# Tuning a minibinder against a bacterial acyl-CoA thioesterase

The target is a bacterial acyl-CoA thioesterase: MRLEDSSLTLRVRPNDLDSLGHVNNATVLEYLETGRWAWLEQNGMRQGAAVIGLTLRVEVDYLKEISPPDVVIWTHLEEPTPEELGDAEAVNYRVRFHQKILVGTARQVAVEAHVQAGFVRAADRSLCSVQEFLEAARLPKS

The starting minibinder is: GEGKFTYNSYNYLVDLDVIDNGDGTYTLFMYVYEKLEPGSDTEPENLELIFEEKARFASERLLVDFIEDYLKKVR

Folding the sequences together gives this model.
Amino acid sequence: MRLEDSSLTLRVRPNDLDSLGHVNNATVLEYLETGRWAWLEQNGMRQGAAVIGLTLRVEVDYLKEISPPDVVIWTHLEEPTPEELGDAEAVNYRVRFHQKILVGTARQVAVEAHVQAGFVRAADRSLCSVQEFLEAARLPKS
Amino acid sequence: GEGKFTYNSYNYLVDLDVIDNGDGTYTLFMYVYEKLEPGSDTEPENLELIFEEKARFASERLLVDFIEDYLKKVR
Repeated sequence: MRLEDSSLTLRVRPNDLDSLGHVNNATVLEYLETGRWAWLEQNGMRQGAAVIGLTLRVEVDYLKEISPPDVVIWTHLEEPTPEELGDAEAVNYRVRFHQKILVGTARQVAVEAHVQAGFVRAADRSLCSVQEFLEAARLPKS
Repeated sequence: GEGKFTYNSYNYLVDLDVIDNGDGTYTLFMYVYEKLEPGSDTEPENLELIFEEKARFASERLLVDFIEDYLKKVR
């Protein structure tokens, strides 16, 4: 059973805008993070242990300015390699997301991003391996 | 590339490398270090890399807006 992609419609608030009426491009990184948390909630990650998300590296194409009234943040978890899944020593702890921010009724791509993230359990500060992350995200199975 | 910059704040050091791609687009490499002791000298042993970005901007305006906005947040 594959994990589901998420689409979050997010209202652009007046506080998100610069003096020219466009979303500050640095705030885009916060929108992307909100999209990843929406993906986690949809895929069951909040049930179980509380986790702390770390954003370690992003590669972002800033294609268009963003304006009110809203955006759609699309989030997809990239499929891990067999090596990442089989890593008993958890050397491969980075999970990879592909994200887009879509604007307007035509859903034009304003931002495209590839994100490397890590997750730690808040209770004991342990890193989640890629396998542990995927097991938590897939519960319950159909 | 051409246009390497360092921003040094109370809590952070940010290295920026801006490349003009020659076709109206721009590439930015950004490395954000947190200071282990705020306000300290920028010796390597006092810095921890916490975030990096490779970004491409469709215009110079988008690049400039990003840099100005991001640096306001890293204090």

All structures and binding outcomes here are computed predictions, and none has been tested by experiment.

## The binder's fourth strand

The first mutant carries F51N in the binder, and its predicted interaction with the target suffers greatly. In the parent, meaning the best design so far, F51 sits on the fourth strand and rests against target L29, T55 and V58. The mutant cannot be placed reliably on the target, so its contacts are unknown. A small, polar asparagine is probably a poor match for this largely nonpolar patch.

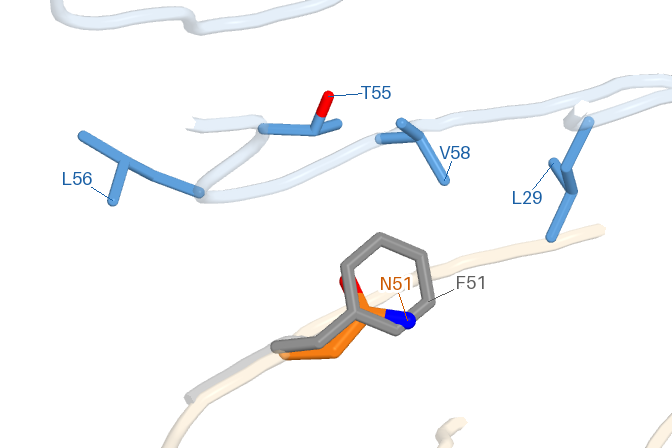
F51N laid onto the parent's pose, with the old side chain in gray, the new one in orange and target L29, T55, L56 and V58 in blue. The close-ups each come from a single predicted structure, whose polar contacts are dashed; the discussion ignores those that don't recur across predictions.

If we introduce E52D, we can expect looser binding. Binder E52 pairs its backbone with target L56 and V58 and forms a salt bridge with target R57. The shorter aspartate keeps the bridge but loses the hydrogen bond to L56, while binder F51 leaves target T55. This end of the strand seems less well seated in this mutant.

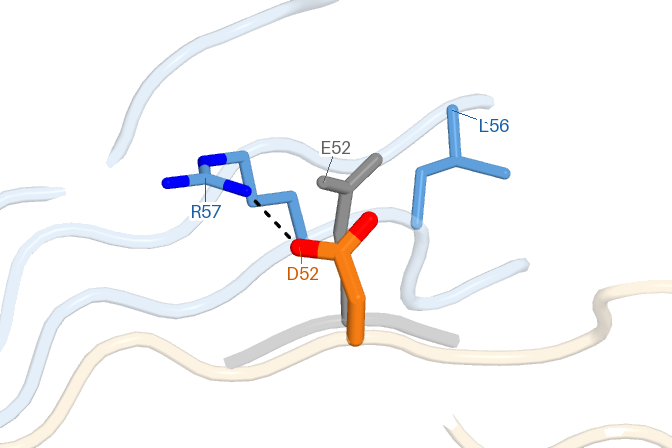
E52D with target L56 and R57.

Carrying R56H, the modelled complex appears about as stable as the parent. Histidine keeps the backbone hydrogen bonds to target V60 and Y62 and still lies against target D61, but gives up the arginine's salt bridge to it. Either that bridge is worth little, or new packing elsewhere, such as binder L62 on target L63, compensates.

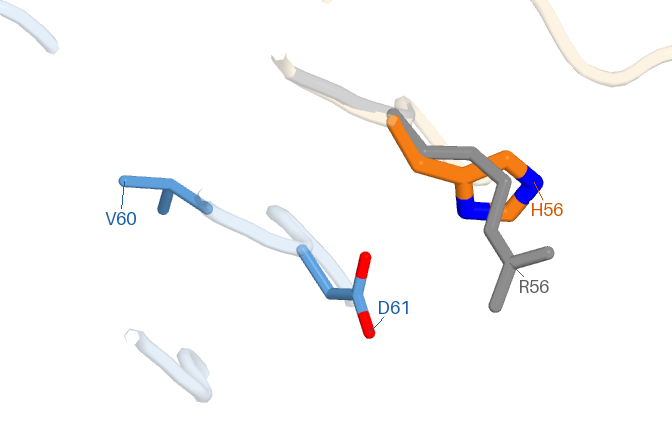
R56H with target V60 and D61.

When F51I is introduced into the parent, predicted binding declines sharply. Isoleucine makes no lasting contact with the patch that the ring covered. Hydrogen bonds from binder E52 to target L56 and from binder L62 to target N25 also disappear. Hydrophobicity alone is apparently not enough: taken with F51N, this suggests that the position needs the reach and broad face of phenylalanine.

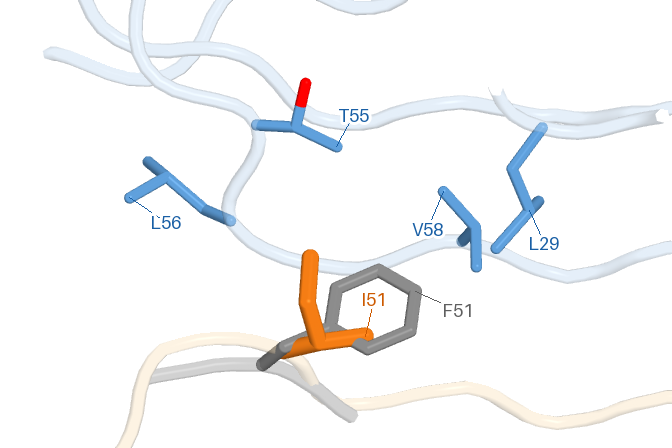
F51I with target L29, T55, L56 and V58.

The predicted interaction between the target and the R56K mutant is essentially unaffected. Lysine retains the backbone bonds to target V60 and Y62 but loses both the packing and the salt bridge with target D61. This time nothing is gained elsewhere, which suggests that binder position 56 works mainly through its backbone.

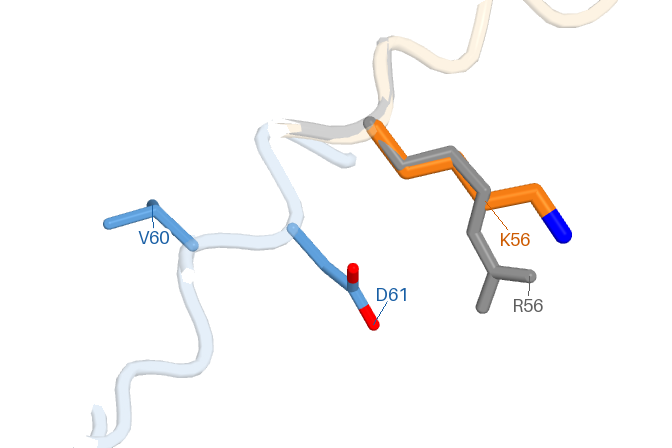
R56K with target V60 and D61.

If we introduce E53M, what we see is tighter predicted binding. Binder E53 lies against target V58 and hydrogen-bonds to target Y62. Methionine gives up that bond and nestles among target L29, V58, V60 and Y62, while binder F51 gains contact with target R57. A flexible, nonpolar chain probably suits this hydrophobic surface better than a carboxylate, which is costly to take out of water. The E53M mutant becomes the parent.

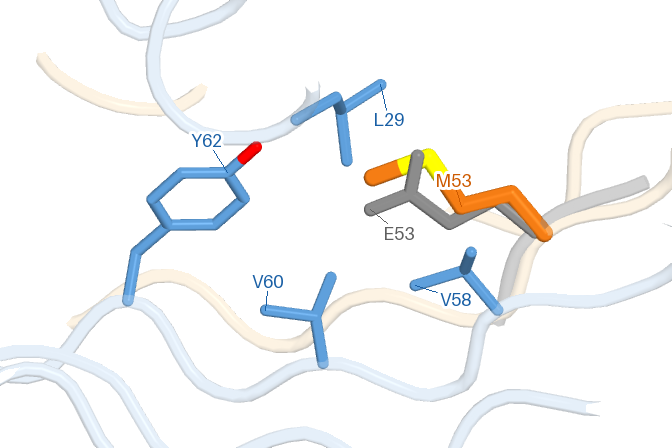
E53M with target L29, V58, V60 and Y62.

## The helix and the strand beside it

Carrying F66V, the modelled complex appears far less stable than the parent. From the binder's helix, F66 spans target N25, A26, L29 and Y62, whereas valine reaches only N25 and Y62. Other contacts go too: binder M53 leaves target Y62, binder F51 leaves target R57, and binder D69 leaves target N24. The large ring seems to help seat helix and strand together.

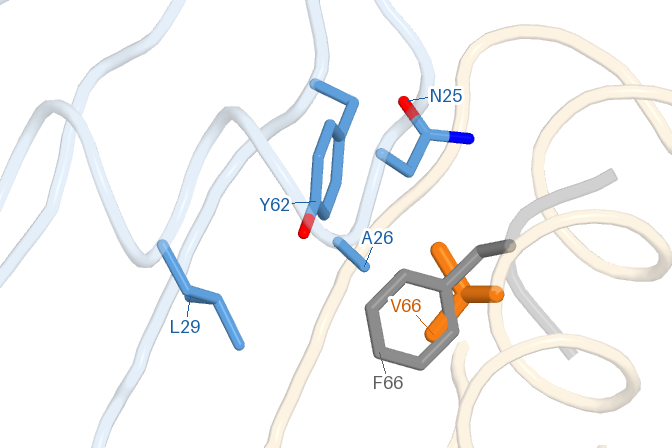
F66V with target N25, A26, L29 and Y62.

When E52D is introduced into the parent, which now carries M53, predicted binding holds steady. Aspartate keeps the salt bridge to target R57 and, this time, the backbone bonds to both target L56 and V58. Binder F51 also picks up contact with L56. Perhaps M53 steadies the strand enough to tolerate the shorter acid. The effect of a substitution can depend on the sequence around it.

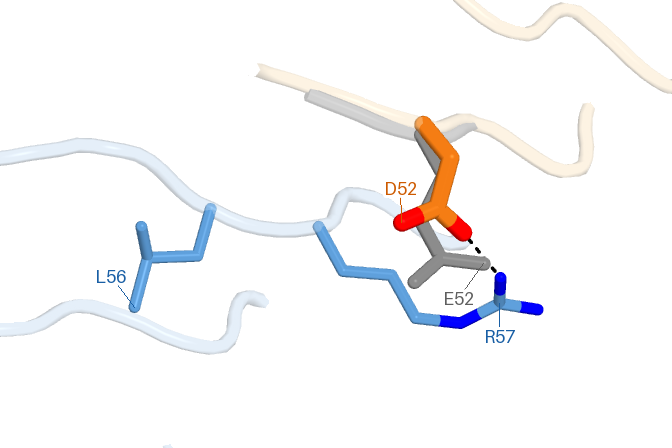
E52D with target L56 and R57.

The computed interaction between the target and the R61V mutant is little changed. In this parent, R61 on the binder's helix only grazes target L20, and valine has no persistent contact at all. There appears to be little to lose here, and the parent keeps its arginine.

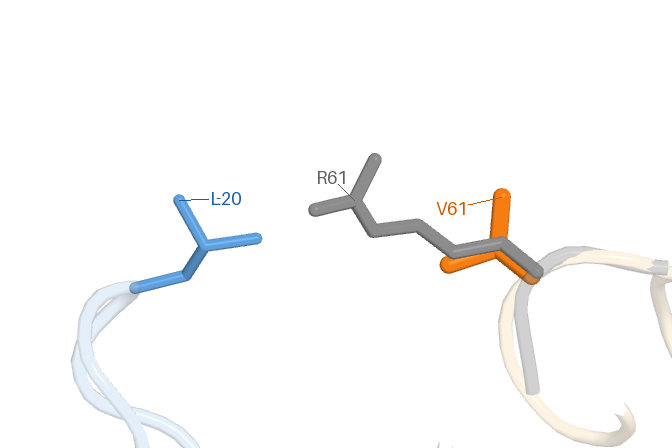
R61V with target L20.

If we introduce D69G, we can expect tighter binding. Binder D69 leans on target N24, while glycine only brushes N24 and nearby A26. The gains come elsewhere on the helix: binder D65 forms hydrogen bonds to target N24 and the backbone of target N25, and binder R61 settles against target L20. Glycine usually costs a helix some stability, but removing this side chain may let its neighbors fit the target more closely. The parent now carries E53M and D69G.

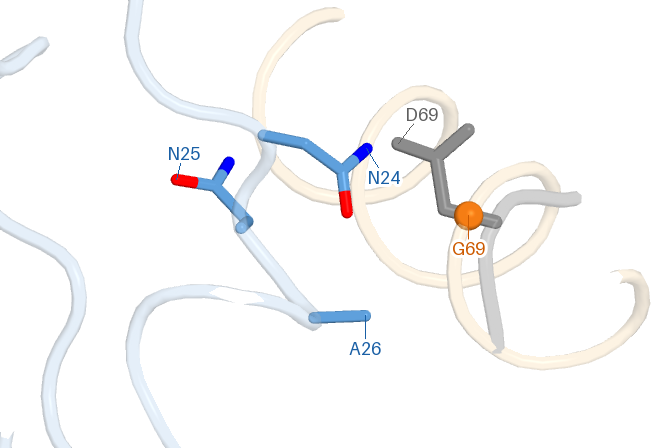
D69G with target N24, N25 and A26.

## Along the paired strands and out to the C-terminus

Carrying E52K, the modelled complex appears less stable than the parent. The backbone bonds to target L56 and V58 survive, but the salt bridge with target R57 gives way to a close approach of positive charges. Binder R61 also loses its hold on target L20. Repulsion in place of attraction is the likely cause of the decline.

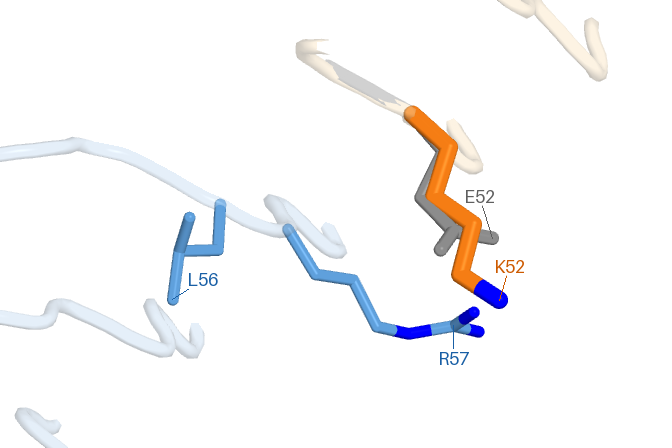
E52K with target L56 and R57.

When R75Q is introduced into the parent, computed binding stays about level. Neither arginine nor glutamine makes a consistent target contact from the binder's C-terminus, so the target probably senses little of the change in charge.

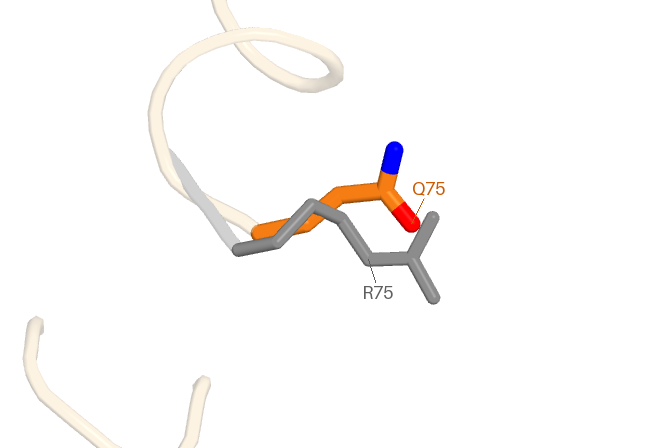
R75Q, with no target residue close enough to be drawn.

The predicted interaction between the target and the F57V mutant suffers. Valine still touches target Y62, as the phenylalanine does from this end of the binder's strand. The losses lie elsewhere: binder F51 parts from target L29, binder A58 parts from target L63, and binder D65 loses its bond to the backbone of target N25. The ring's bulk may support the surrounding interface, so a preserved local contact is no guarantee of a preserved fit.

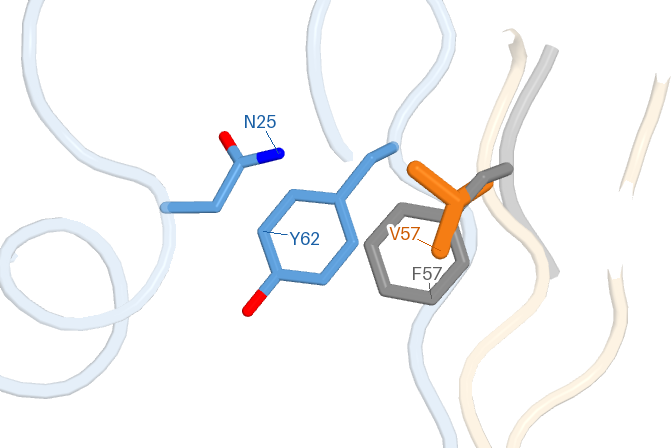
F57V with target N25 and Y62.

If we introduce E52G, the prediction is looser binding. Without a side chain, binder position 52 loses its packing and salt bridge with target R57. Its backbone stays paired with target V58 but releases target L56. Binder F51 and R61 also lose contact with target R57 and L20, respectively. Both the missing charge and glycine's flexibility, which is unfavorable in a strand, may contribute.

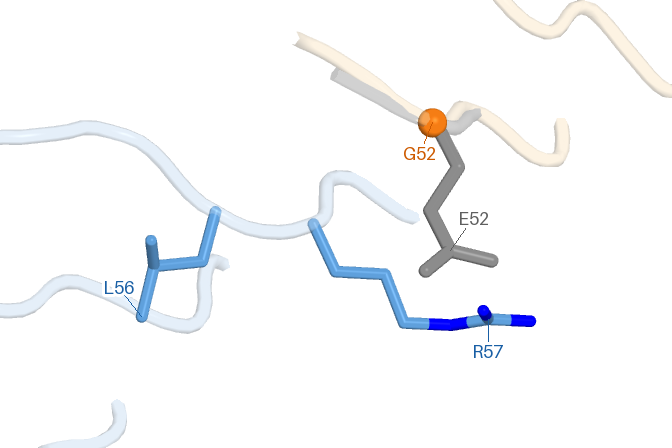
E52G with target L56 and R57.

Carrying K54I, the modelled complex looks about as stable as the parent. Binder K54 meets the target through backbone hydrogen bonds to V58 and V60. Isoleucine keeps these and adds packing against target R57, with no evident benefit. As at binder position 56, the backbone seems to be what counts.

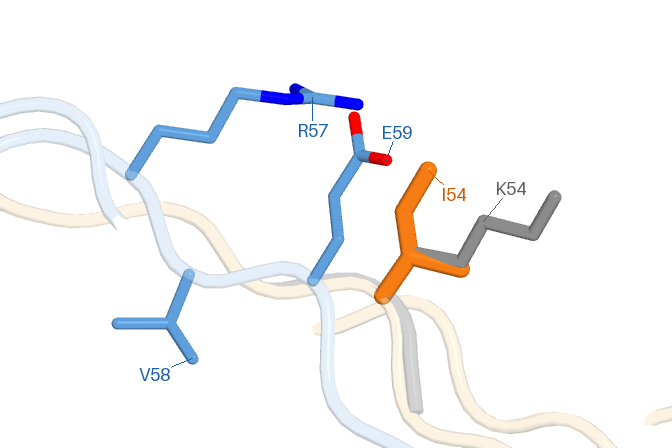
K54I with target R57, V58 and E59.

When R56Y is introduced into the parent, binding is expected to hold steady. In this parent, binder R56 makes only its backbone bonds to target V60 and Y62. Tyrosine preserves them and lays its ring against target D61 and L63. Histidine, lysine and tyrosine all keep the strand paired and all fare like arginine, so extra side-chain contact here seems to add little.

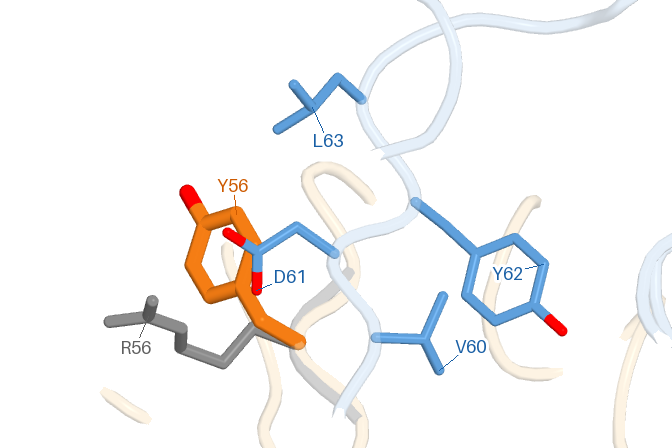
R56Y with target V60, D61, Y62 and L63.

## The middle of the helix

The predicted interaction between the target and the F66S mutant suffers severely. Where the ring covered target N25, A26, L29 and Y62, serine only skims N25, and the binder shifts on the target. Binder F51 loses target L29 and R57, and binder M53 loses target Y62. As with valine, removing the ring appears to unsettle the strand's packing as well.

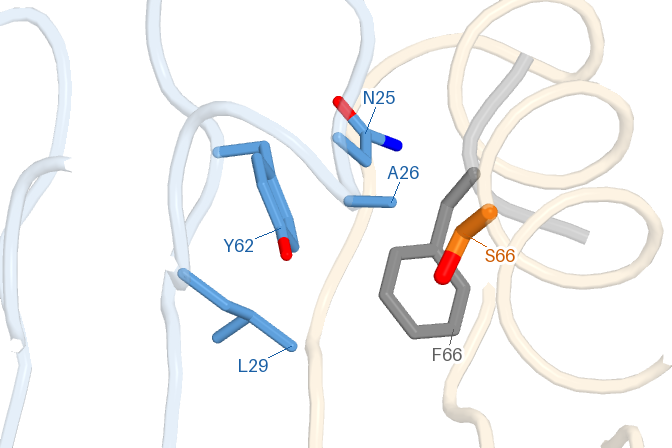
F66S with target N25, A26, L29 and Y62.

If we introduce F66E, what we see is looser predicted binding. Of the ring's partners, glutamate retains only target N25, and binder F51 and M53 lose the same contacts as with serine. However, binder L62 gains target L63 and K64, and binder Y70 gains target N25. These additions may cushion the loss, though the contacts do not settle why a charged residue costs less than valine or serine. None of these replacements reaches target A26 or L29.

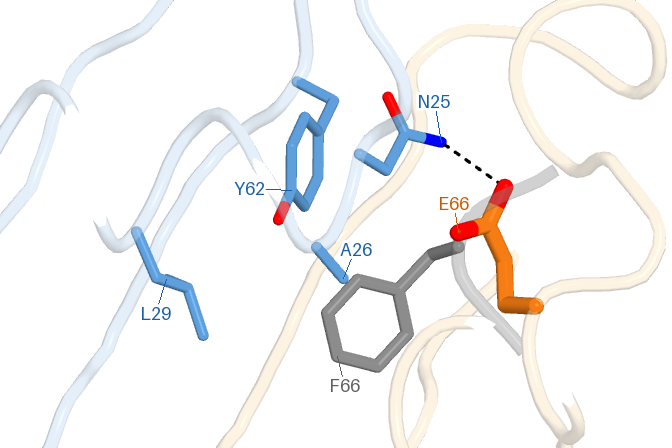
F66E with target N25, A26, L29 and Y62.

## The middle of the strand

Carrying K54E, the complex is predicted to be about as stable as the parent. The backbone bonds to target V58 and V60 remain. Glutamate gains a salt bridge with target R57 but also comes near the negative charge of target E59, and binder R61 loses contact with target L20. The gain and the costs may roughly cancel, and the substitution is not carried forward.

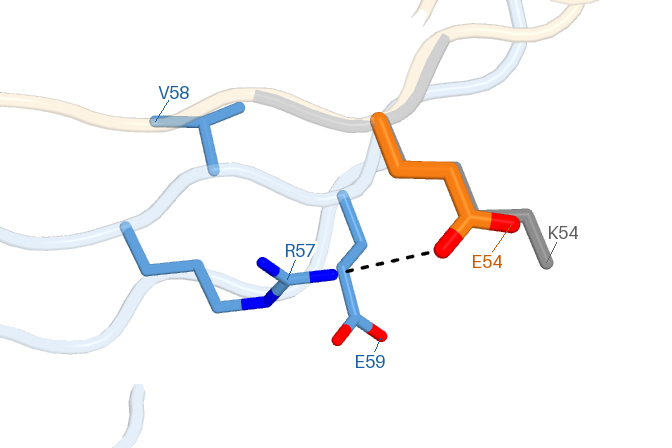
K54E with target R57, V58 and E59.

## The whole interface

The best design of the series combines E53M and D69G. It is predicted to bind far better than the starting design, and its interface is modelled with confidence.

Its sequence is: GEGKFTYNSYNYLVDLDVIDNGDGTYTLFMYVYEKLEPGSDTEPENLELIFEMKARFASERLLVDFIEGYLKKVR

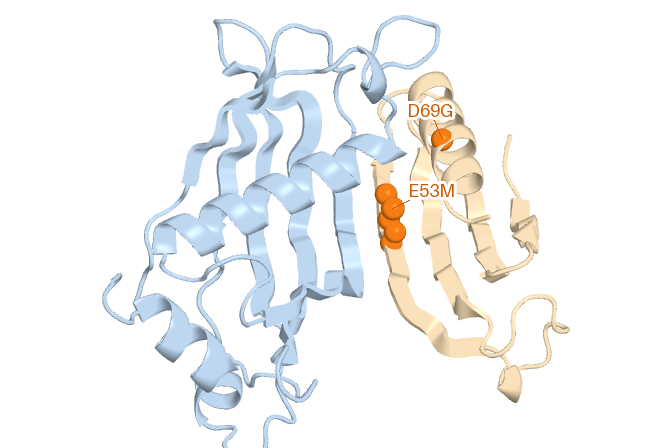
The final complex, with the target in pale blue, the binder in pale orange and the substitutions E53M and D69G marked as orange spheres.

The predictions favor a binder that pairs a strand with the target's strand from L56 to Y62, using the backbone of binder positions 52, 54, 56 and 58. Side chains at 54 and 56 are permissive among those tried. Position 52 prefers an acid facing target R57: glutamate is the safer choice, and aspartate matches it only in the parent carrying M53.

Beside this pairing, the predictions favor large nonpolar side chains over target L29, V58, V60 and Y62. On the binder, that means phenylalanine at 51, 57 and 66, and methionine rather than glutamate at 53. Near target N24 and N25 they favor glycine over aspartate at binder position 69, apparently because it lets binder D65 form hydrogen bonds there. Binder positions 61 and 75 each tolerate the substitution tried, although 61 was tested only while it had little contact with the target.

The changes to avoid, by these predictions, are replacing any of those phenylalanines with a smaller or polar residue, reversing the charge at binder position 52, and removing that position's side chain.